Scientist: The target is a predicted transcriptional regulator from Microbacterium, with HTH and PUA-like domains.

Its sequence, possibly a single domain, is: MTAVLLSVKPVYADALLAGTKKAEVRRRFPSAAPGTSVFIYASSPVRALVGTLRLDQITRAAPDIVWRDHHHQIEIAEDALTHYLAGRDEAAMLWVSRPNRWGAKIPLQEMREKLRLEPPQSFRYLTDAMVAELHTMRPSERILQSPTTSAGAPFRAASARWR

The starting minibinder is: SEIRERYQVYMPGEELDEAMEALRSGRITLEELRALMAEANREIAEAYGPETASERNLRIQDDLLDALEEWLASQ

All structures and binding outcomes here come from computer prediction, not measurement.

What does Y7F, in the binder's first helix, do?

Colleague: Predicted affinity rises, so this mutant becomes the template, the best design so far and the base for further edits. Neither tyrosine nor phenylalanine holds a steady target contact here. The pose shifts and binder Glu51 leaves target Pro119, but that doesn't explain the gain.

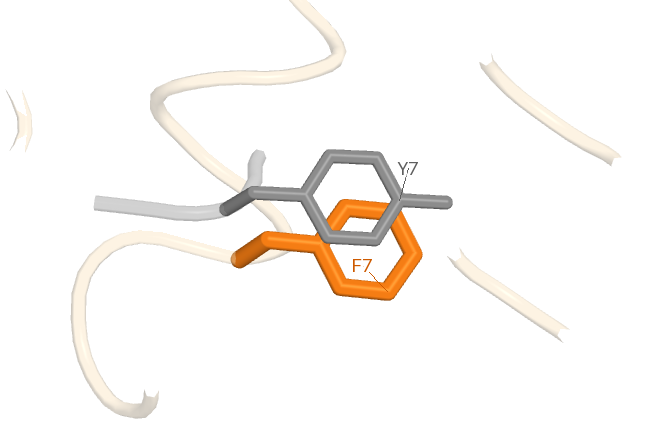
Y7F, with no target residue close enough to draw; close-ups show old side chains in gray, new ones in orange and target residues in blue. Throughout, dashed lines are the polar contacts of just the one model drawn; the text goes by what most predictions agree on, which may be fewer bonds.

Scientist: How about E15L in helix 2, with E51P in the loop after helix 3?

Colleague: Computed binding goes down, and the mutant has no reliable pose. In the template, Glu15 forms a salt bridge with target Arg28, while Glu51 hydrogen-bonds to target Tyr41 and Ser44 and lies against Ser43. Neither new side chain can make those polar bonds, though either edit could be responsible.

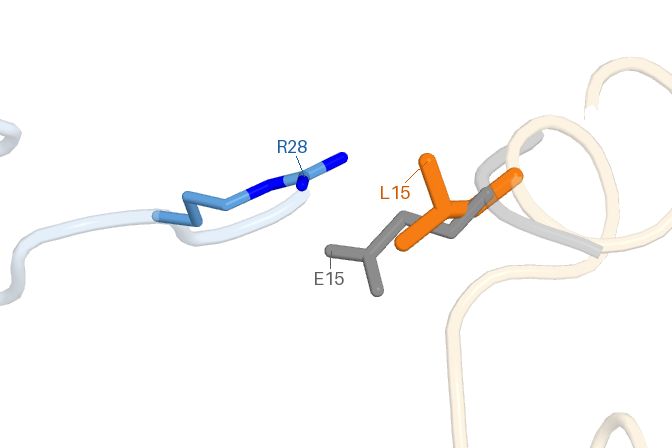
E15L overlaid on the template's pose, with target Arg28.

Scientist: And T52V alone, in that same loop?

Colleague: Predicted affinity falls sharply, with no dependable placement on the target. Binder Thr52 rests against target Pro120 and Gln121. Valine is nearly the same shape but has a methyl in place of the hydroxyl, so I infer that the hydroxyl matters, perhaps to the loop's conformation.

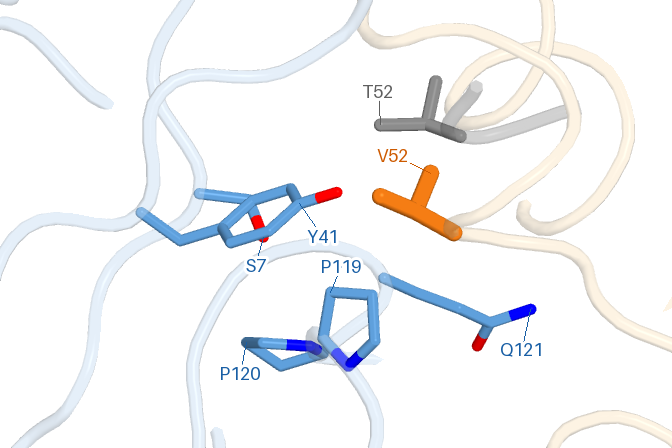
T52V near target Pro119, Pro120 and Gln121.

Scientist: What happens with E15R, A47F and E51Q together?

Colleague: Computed binding goes far down, and the pose is uncertain. Arg15 would put a positive charge beside target Arg28. Phenylalanine may crowd the spot in helix 3 where Ala47 meets target Tyr84, and Gln51 lacks the charge that may strengthen glutamate's hydrogen bonds. The three effects can't be separated.

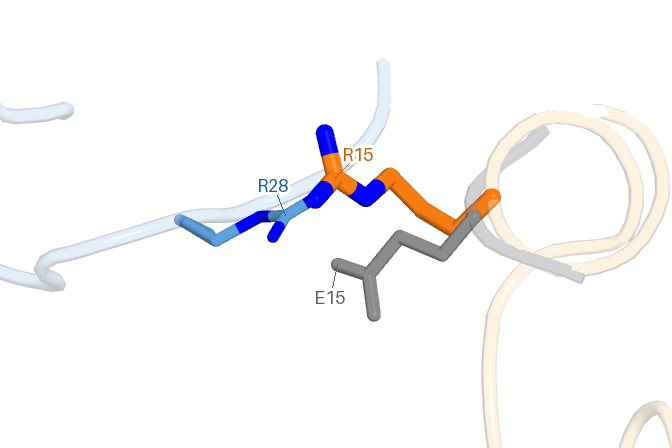
E15R overlaid on the template's pose, with target Arg28.

Scientist: What about I44M and Y48M, both in helix 3?

Colleague: There is a large fall in predicted affinity, and no trustworthy pose. Binder Ile44 touches target Gln121. Binder Tyr48 nestles among target Ser7, Arg26, Tyr84 and Ser122, hydrogen-bonding to Tyr84 and, through backbone, to Ser43. Methionine has neither ring nor hydroxyl, which makes Y48M my main suspect, though it isn't isolated.

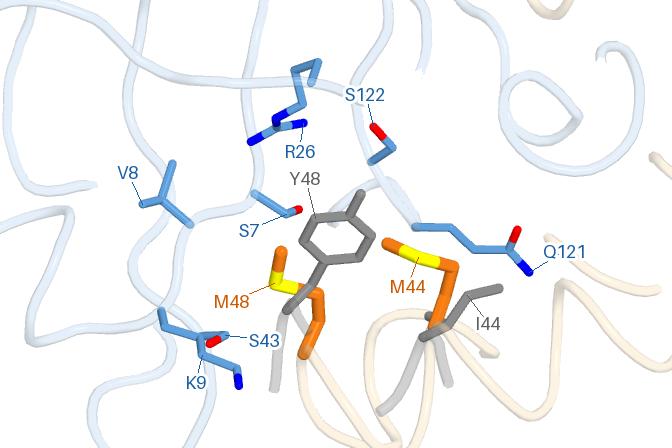
Y48M and I44M near target Ser7, Arg26, Ser43, Gln121 and Ser122.

Scientist: How does V9T in helix 1 fare with N41K in helix 3?

Colleague: Computed binding goes down steeply, leaving the placement unresolved. The template's Val9 leans on target Arg124, and its Asn41 hydrogen-bonds to target Gln121. Threonine adds polarity at similar size, while lysine replaces a short amide with a long, charged chain. Either could disturb its contact.

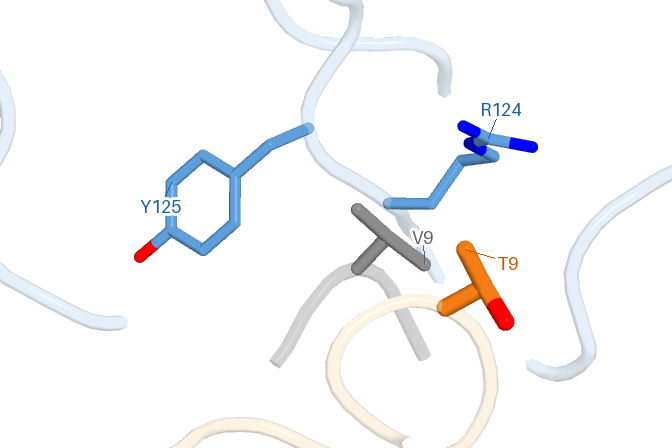
V9T overlaid on the template's pose, with target Arg124 and Tyr125.

Scientist: Suppose V9T comes with E15L and A47K.

Colleague: Predicted affinity falls a long way, again without a credible pose. Besides altering the contact with target Arg124 and removing the salt bridge to target Arg28, this puts a long lysine where little Ala47 fits against target Tyr84. Crowding is plausible, but no single edit can be blamed.

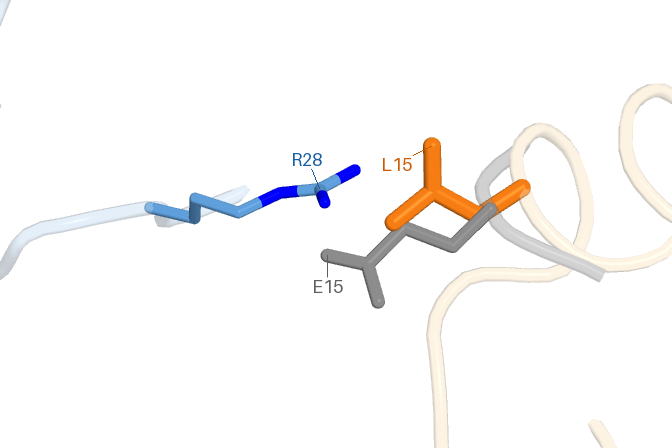
E15L overlaid on the template's pose, with target Arg28.

Scientist: And Y10M in helix 1, with E15L and Y48K?

Colleague: Computed binding goes down heavily, and no pose is convincing. Binder Tyr10 only grazes target Phe123, and Glu15 again gives up its salt bridge. Lys48 would replace a well-embedded ring with a positive charge near target Lys9 and Arg26. Both mutants lacking Tyr48 fare badly, which suggests it is an anchor.

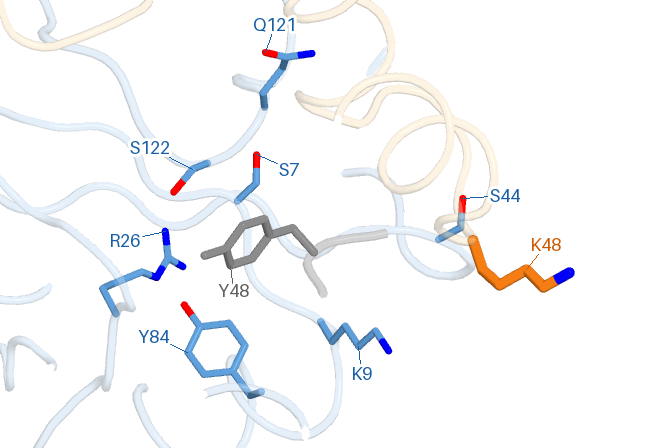
Y48K overlaid on the template's pose, with target Lys9, Arg26, Tyr84 and Ser122.

Scientist: What do V9T, E15L and I44Q give?

Colleague: Predicted affinity rises, and all three enter the template. The pose shifts, and Thr9 makes a backbone hydrogen bond with target Arg124, where valine simply packed. Leu15 only brushes target Arg28, Gln44 keeps isoleucine's contact with target Gln121, and binder Glu46 stops packing against target His83.

The credit can't be divided, but the Arg28 salt bridge appears dispensable. Since V9T and E15L are tolerated here, suspicion in their earlier mutants moves toward partners such as N41K, A47K and E51P.

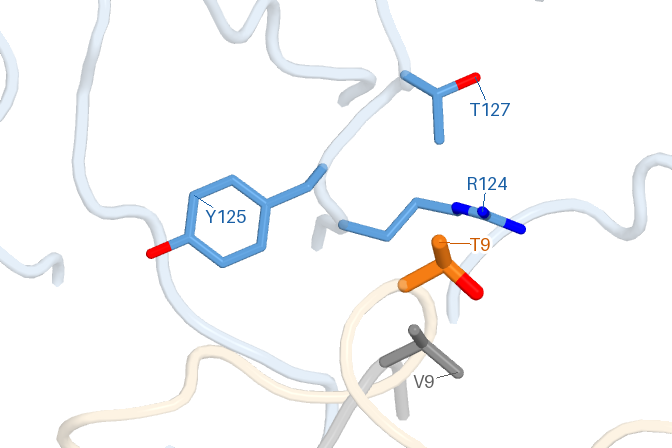
V9T beside target Arg124, Tyr125 and Thr127.

Scientist: What comes of E32F and E43N, in helix 3?

Colleague: Computed binding goes down. Binder position 32 has no steady target contact with either side chain. Glu43 forms salt bridges with target Arg27 and Arg88, whereas the shorter, neutral asparagine scarcely reaches Arg27. The cost could come from that change or from a greasy phenylalanine with no target partner.

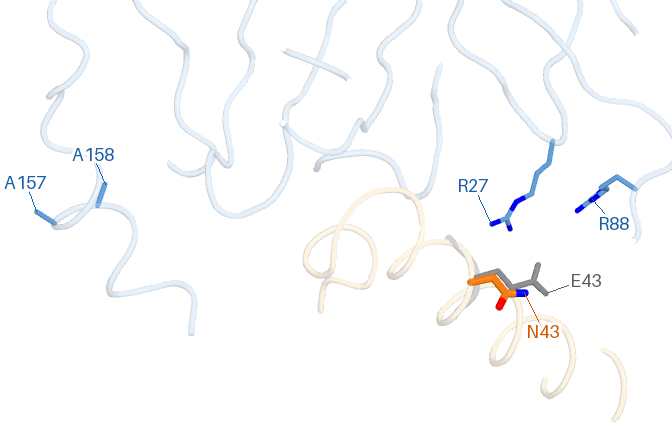
E43N near target Arg27 and Arg88.

Scientist: How about Y10R with E39K, another helix 3 edit?

Colleague: Predicted affinity falls greatly, and the binder has no well-defined placement. In this template Tyr10 hydrogen-bonds to target Gln121, while Glu39 makes no lasting contact. Both edits make the binder more positive, which may suit this arginine-rich surface poorly. Losing the tyrosine could matter too.

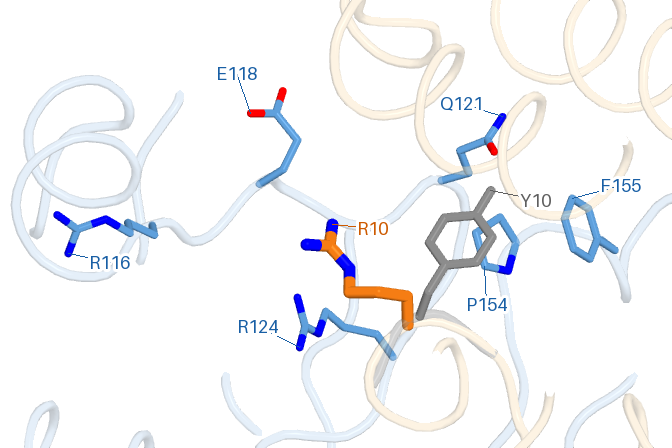
Y10R overlaid on the template's pose, with target Arg116, Gln121 and Arg124.

Scientist: And E43A by itself?

Colleague: Computed binding is about unchanged, so the template keeps Glu43. Alanine gives up the salt bridges to target Arg27 and Arg88 and has a backbone hydrogen bond with Arg27 instead. Losing the charge therefore seems insufficient to explain the E32F and E43N mutant, which points to the phenylalanine or to asparagine specifically.

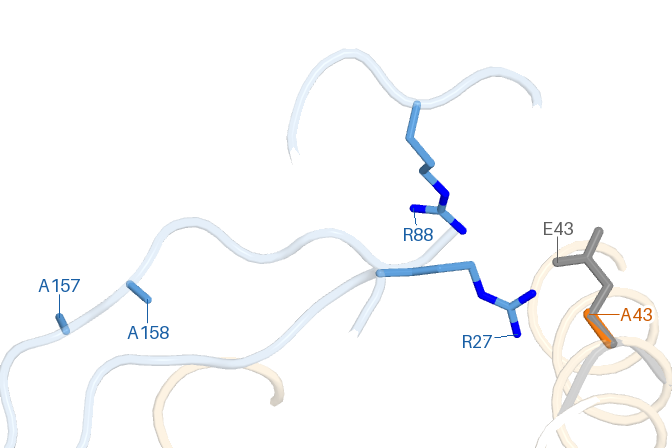
E43A near target Arg27 and Arg88.

Scientist: What about E14D in helix 2, L36V in helix 3, and E51L?

Colleague: A steep fall in predicted affinity follows, with the pose in doubt. Binder Glu14 lies against target Pro30, which aspartate might not reach, and Leu36 has no steady contact. Leucine at 51 cannot supply the side-chain hydrogen bonds to target Tyr41 and Ser44. Every mutant replacing Glu51 has lost ground, although each carries other edits.

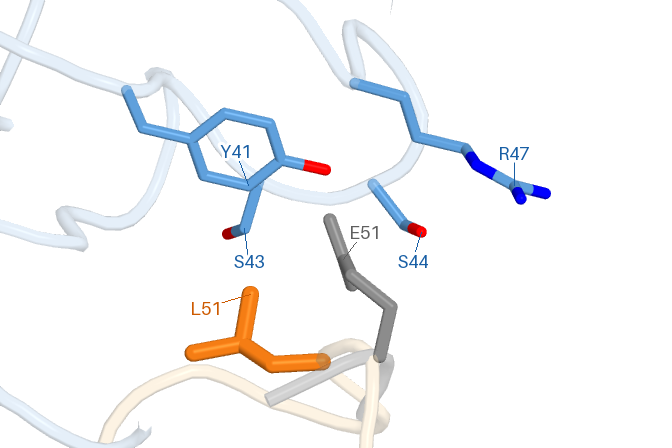
E51L overlaid on the template's pose, with target Tyr41, Ser43, Ser44 and Arg47.

Scientist: How do E5R in helix 1 and R56P in helix 4 fare?

Colleague: Computed binding goes up, and the template takes both. Position 5 stays clear of the target. Pro56 sits against target Glu118, as arginine did, and binder Pro12 loses a contact with target Tyr125. The contacts don't account for the gain. Proline might steady the start of helix 4, but that is conjecture.

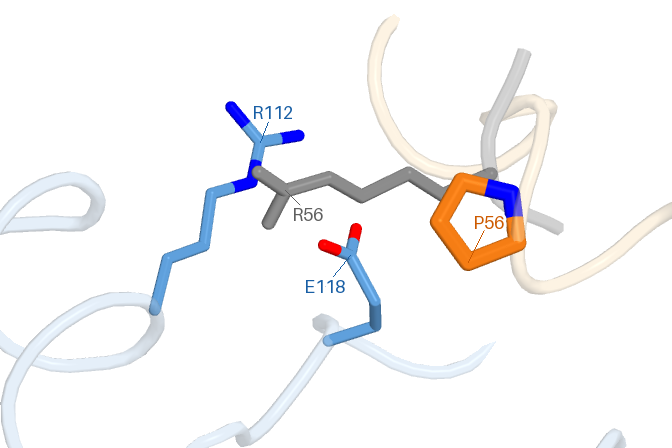
R56P near target Arg112 and Glu118.

Scientist: And Q8W in helix 1, with G49Y just after helix 3?

Colleague: Predicted affinity falls drastically, and no pose can be trusted. Binder Gln8 skims target Tyr125, and Gly49 skims target Ser43. Both become bulky aromatics. Glycine allows backbone angles that other residues resist, so tyrosine might distort the loop beside binder Tyr48, though the tryptophan could also be responsible.

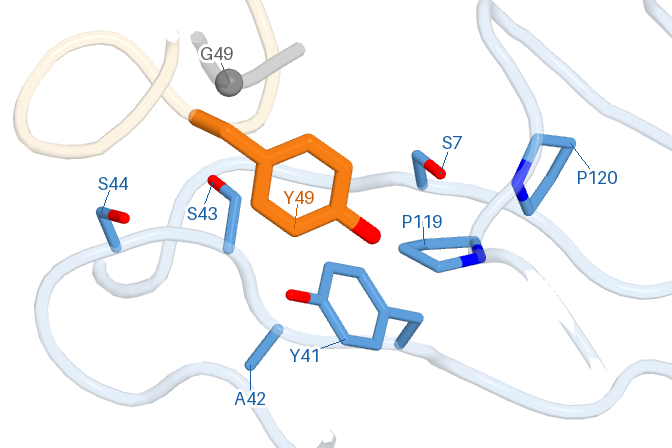
G49Y overlaid on the template's pose, with target Tyr41, Ser43 and Ser44.

Scientist: What does E46V in helix 3 do with L58I in helix 4?

Colleague: Computed binding goes down. Val46 keeps the backbone hydrogen bond with target Lys9 but loses glutamate's bond to target His83. Position 58 hardly meets target Gln121 either way. Binder Tyr48 and Thr52 gain packing against target Gln121 and Pro119 respectively, while binder Glu43 loses its bridge to Arg88. The missing His83 bond may be the cost, or branched side chains may weaken the helices.

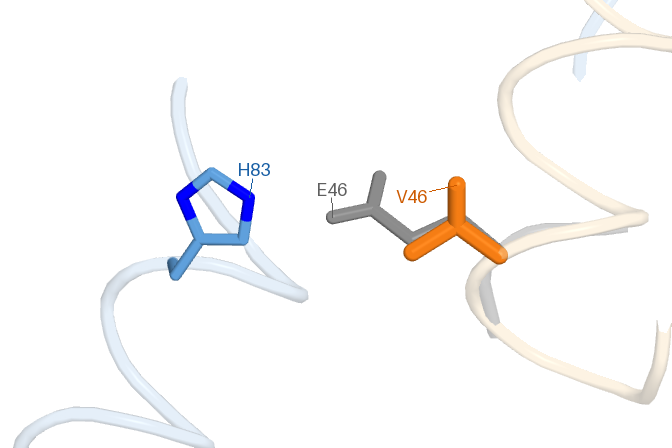
E46V beside target His83.

Scientist: What about Q8G with Q44R?

Colleague: Predicted affinity rises, making this mutant the template. The pose shifts, yet Gly8 still only skims target Tyr125, and Arg44 lies against target Gln121 just as glutamine did. Those contacts offer no explanation, and neither edit can claim the gain alone.

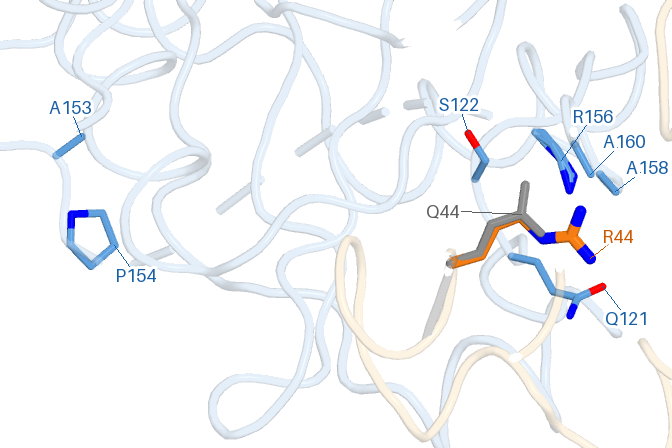
Q44R near target Gln121, Ser122 and Arg156.

Scientist: And M11Y, in the loop after helix 1, with R44Q?

Colleague: Computed binding goes up, and both edits are kept. Met11 made only glancing contact with target Tyr125, whereas Tyr11 packs against target Trp162 and Arg163. Gln44 keeps target Gln121 and adds Arg163. Elsewhere, binder Tyr10 gains a backbone hydrogen bond with Arg163, binder Glu18 meets target Pro154, and binder Leu36 meets target Ala160.

The binder now engages the target's C-terminal tail broadly. An aromatic ring suits tryptophan and arginine neighbours, and a neutral glutamine may avoid repelling Arg163, so both edits could contribute.

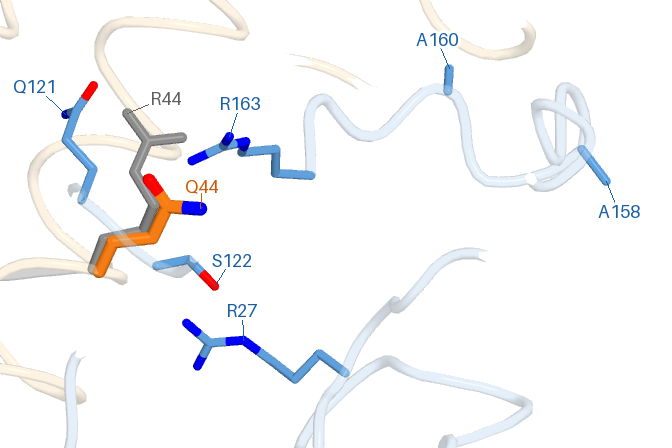
R44Q near target Gln121, Ala160 and Arg163.

Scientist: What happens with E14L and E18G, in helix 2?

Colleague: Predicted affinity holds about level, and the template stays. Glu14 touched target Gly152, and Glu18 lay against target Pro154 and Phe155, hydrogen-bonding to the latter's backbone. Neither replacement keeps a steady contact. Binder Tyr10 and Tyr11 also lose Arg163 and Leu36 loses Ala160, while binder Pro50 gains target Ser44. So little change suggests that these particular tail contacts are not individually essential.

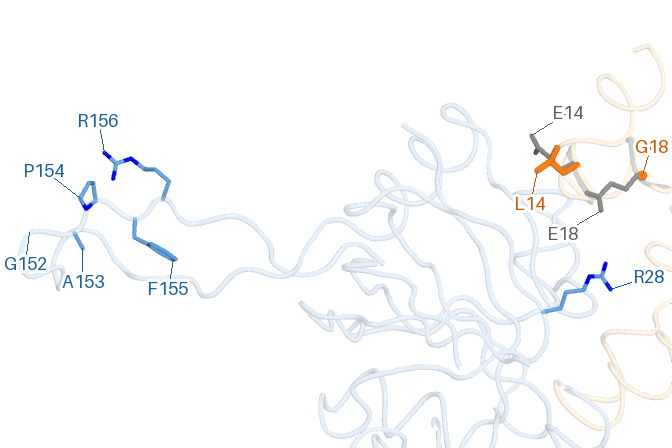
E14L and E18G near target Gly152, Pro154 and Phe155.

Scientist: Which design is best overall?

Colleague: The template that comes from M11Y and R44Q. It differs from the start by E5R, Y7F, Q8G, V9T, M11Y, E15L, I44Q and R56P. Its predicted affinity is far higher, and its interface is modelled with confidence.

Its sequence is: SEIRRRFGTYYPGELLDEAMEALRSGRITLEELRALMAEANREQAEAYGPETASEPNLRIQDDLLDALEEWLASQ

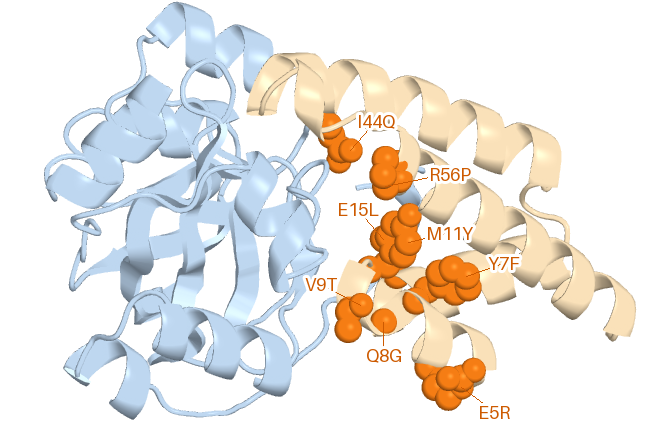
The final complex, with the target in pale blue, the binder in pale orange and side chains that differ from the start as orange spheres.

Scientist: So what does this target want from a binder?

Colleague: The predictions favor preserving the end of helix 3 and the following loop. That means Tyr48's ring and hydroxyl against target Tyr84 and its neighbours, Glu51 bonding to target Tyr41 and Ser44, and Thr52 against target Pro120 and Gln121. They also favor an acid at binder 46 for target His83, small residues at 47 and 49, and amides at 41 and 44 facing target Gln121. Of these, only Thr52 is tested alone.

On the other side, the favored design has Thr9 hydrogen-bonding to target Arg124 and Tyr125, and Pro12 against target Pro30 and Phe123. Its Tyr11, Leu15, Leu33, Met37, Ala40 and Leu64 form a hydrophobic cradle for target Trp162.

Salt bridges from binder positions 15 and 43 look optional. The predictions argue against nonpolar replacements at 46, 51 and 52, bulk at 47 or 49, and loss of Tyr48. More tentatively, they argue against positive charge at 10, 39 or 41.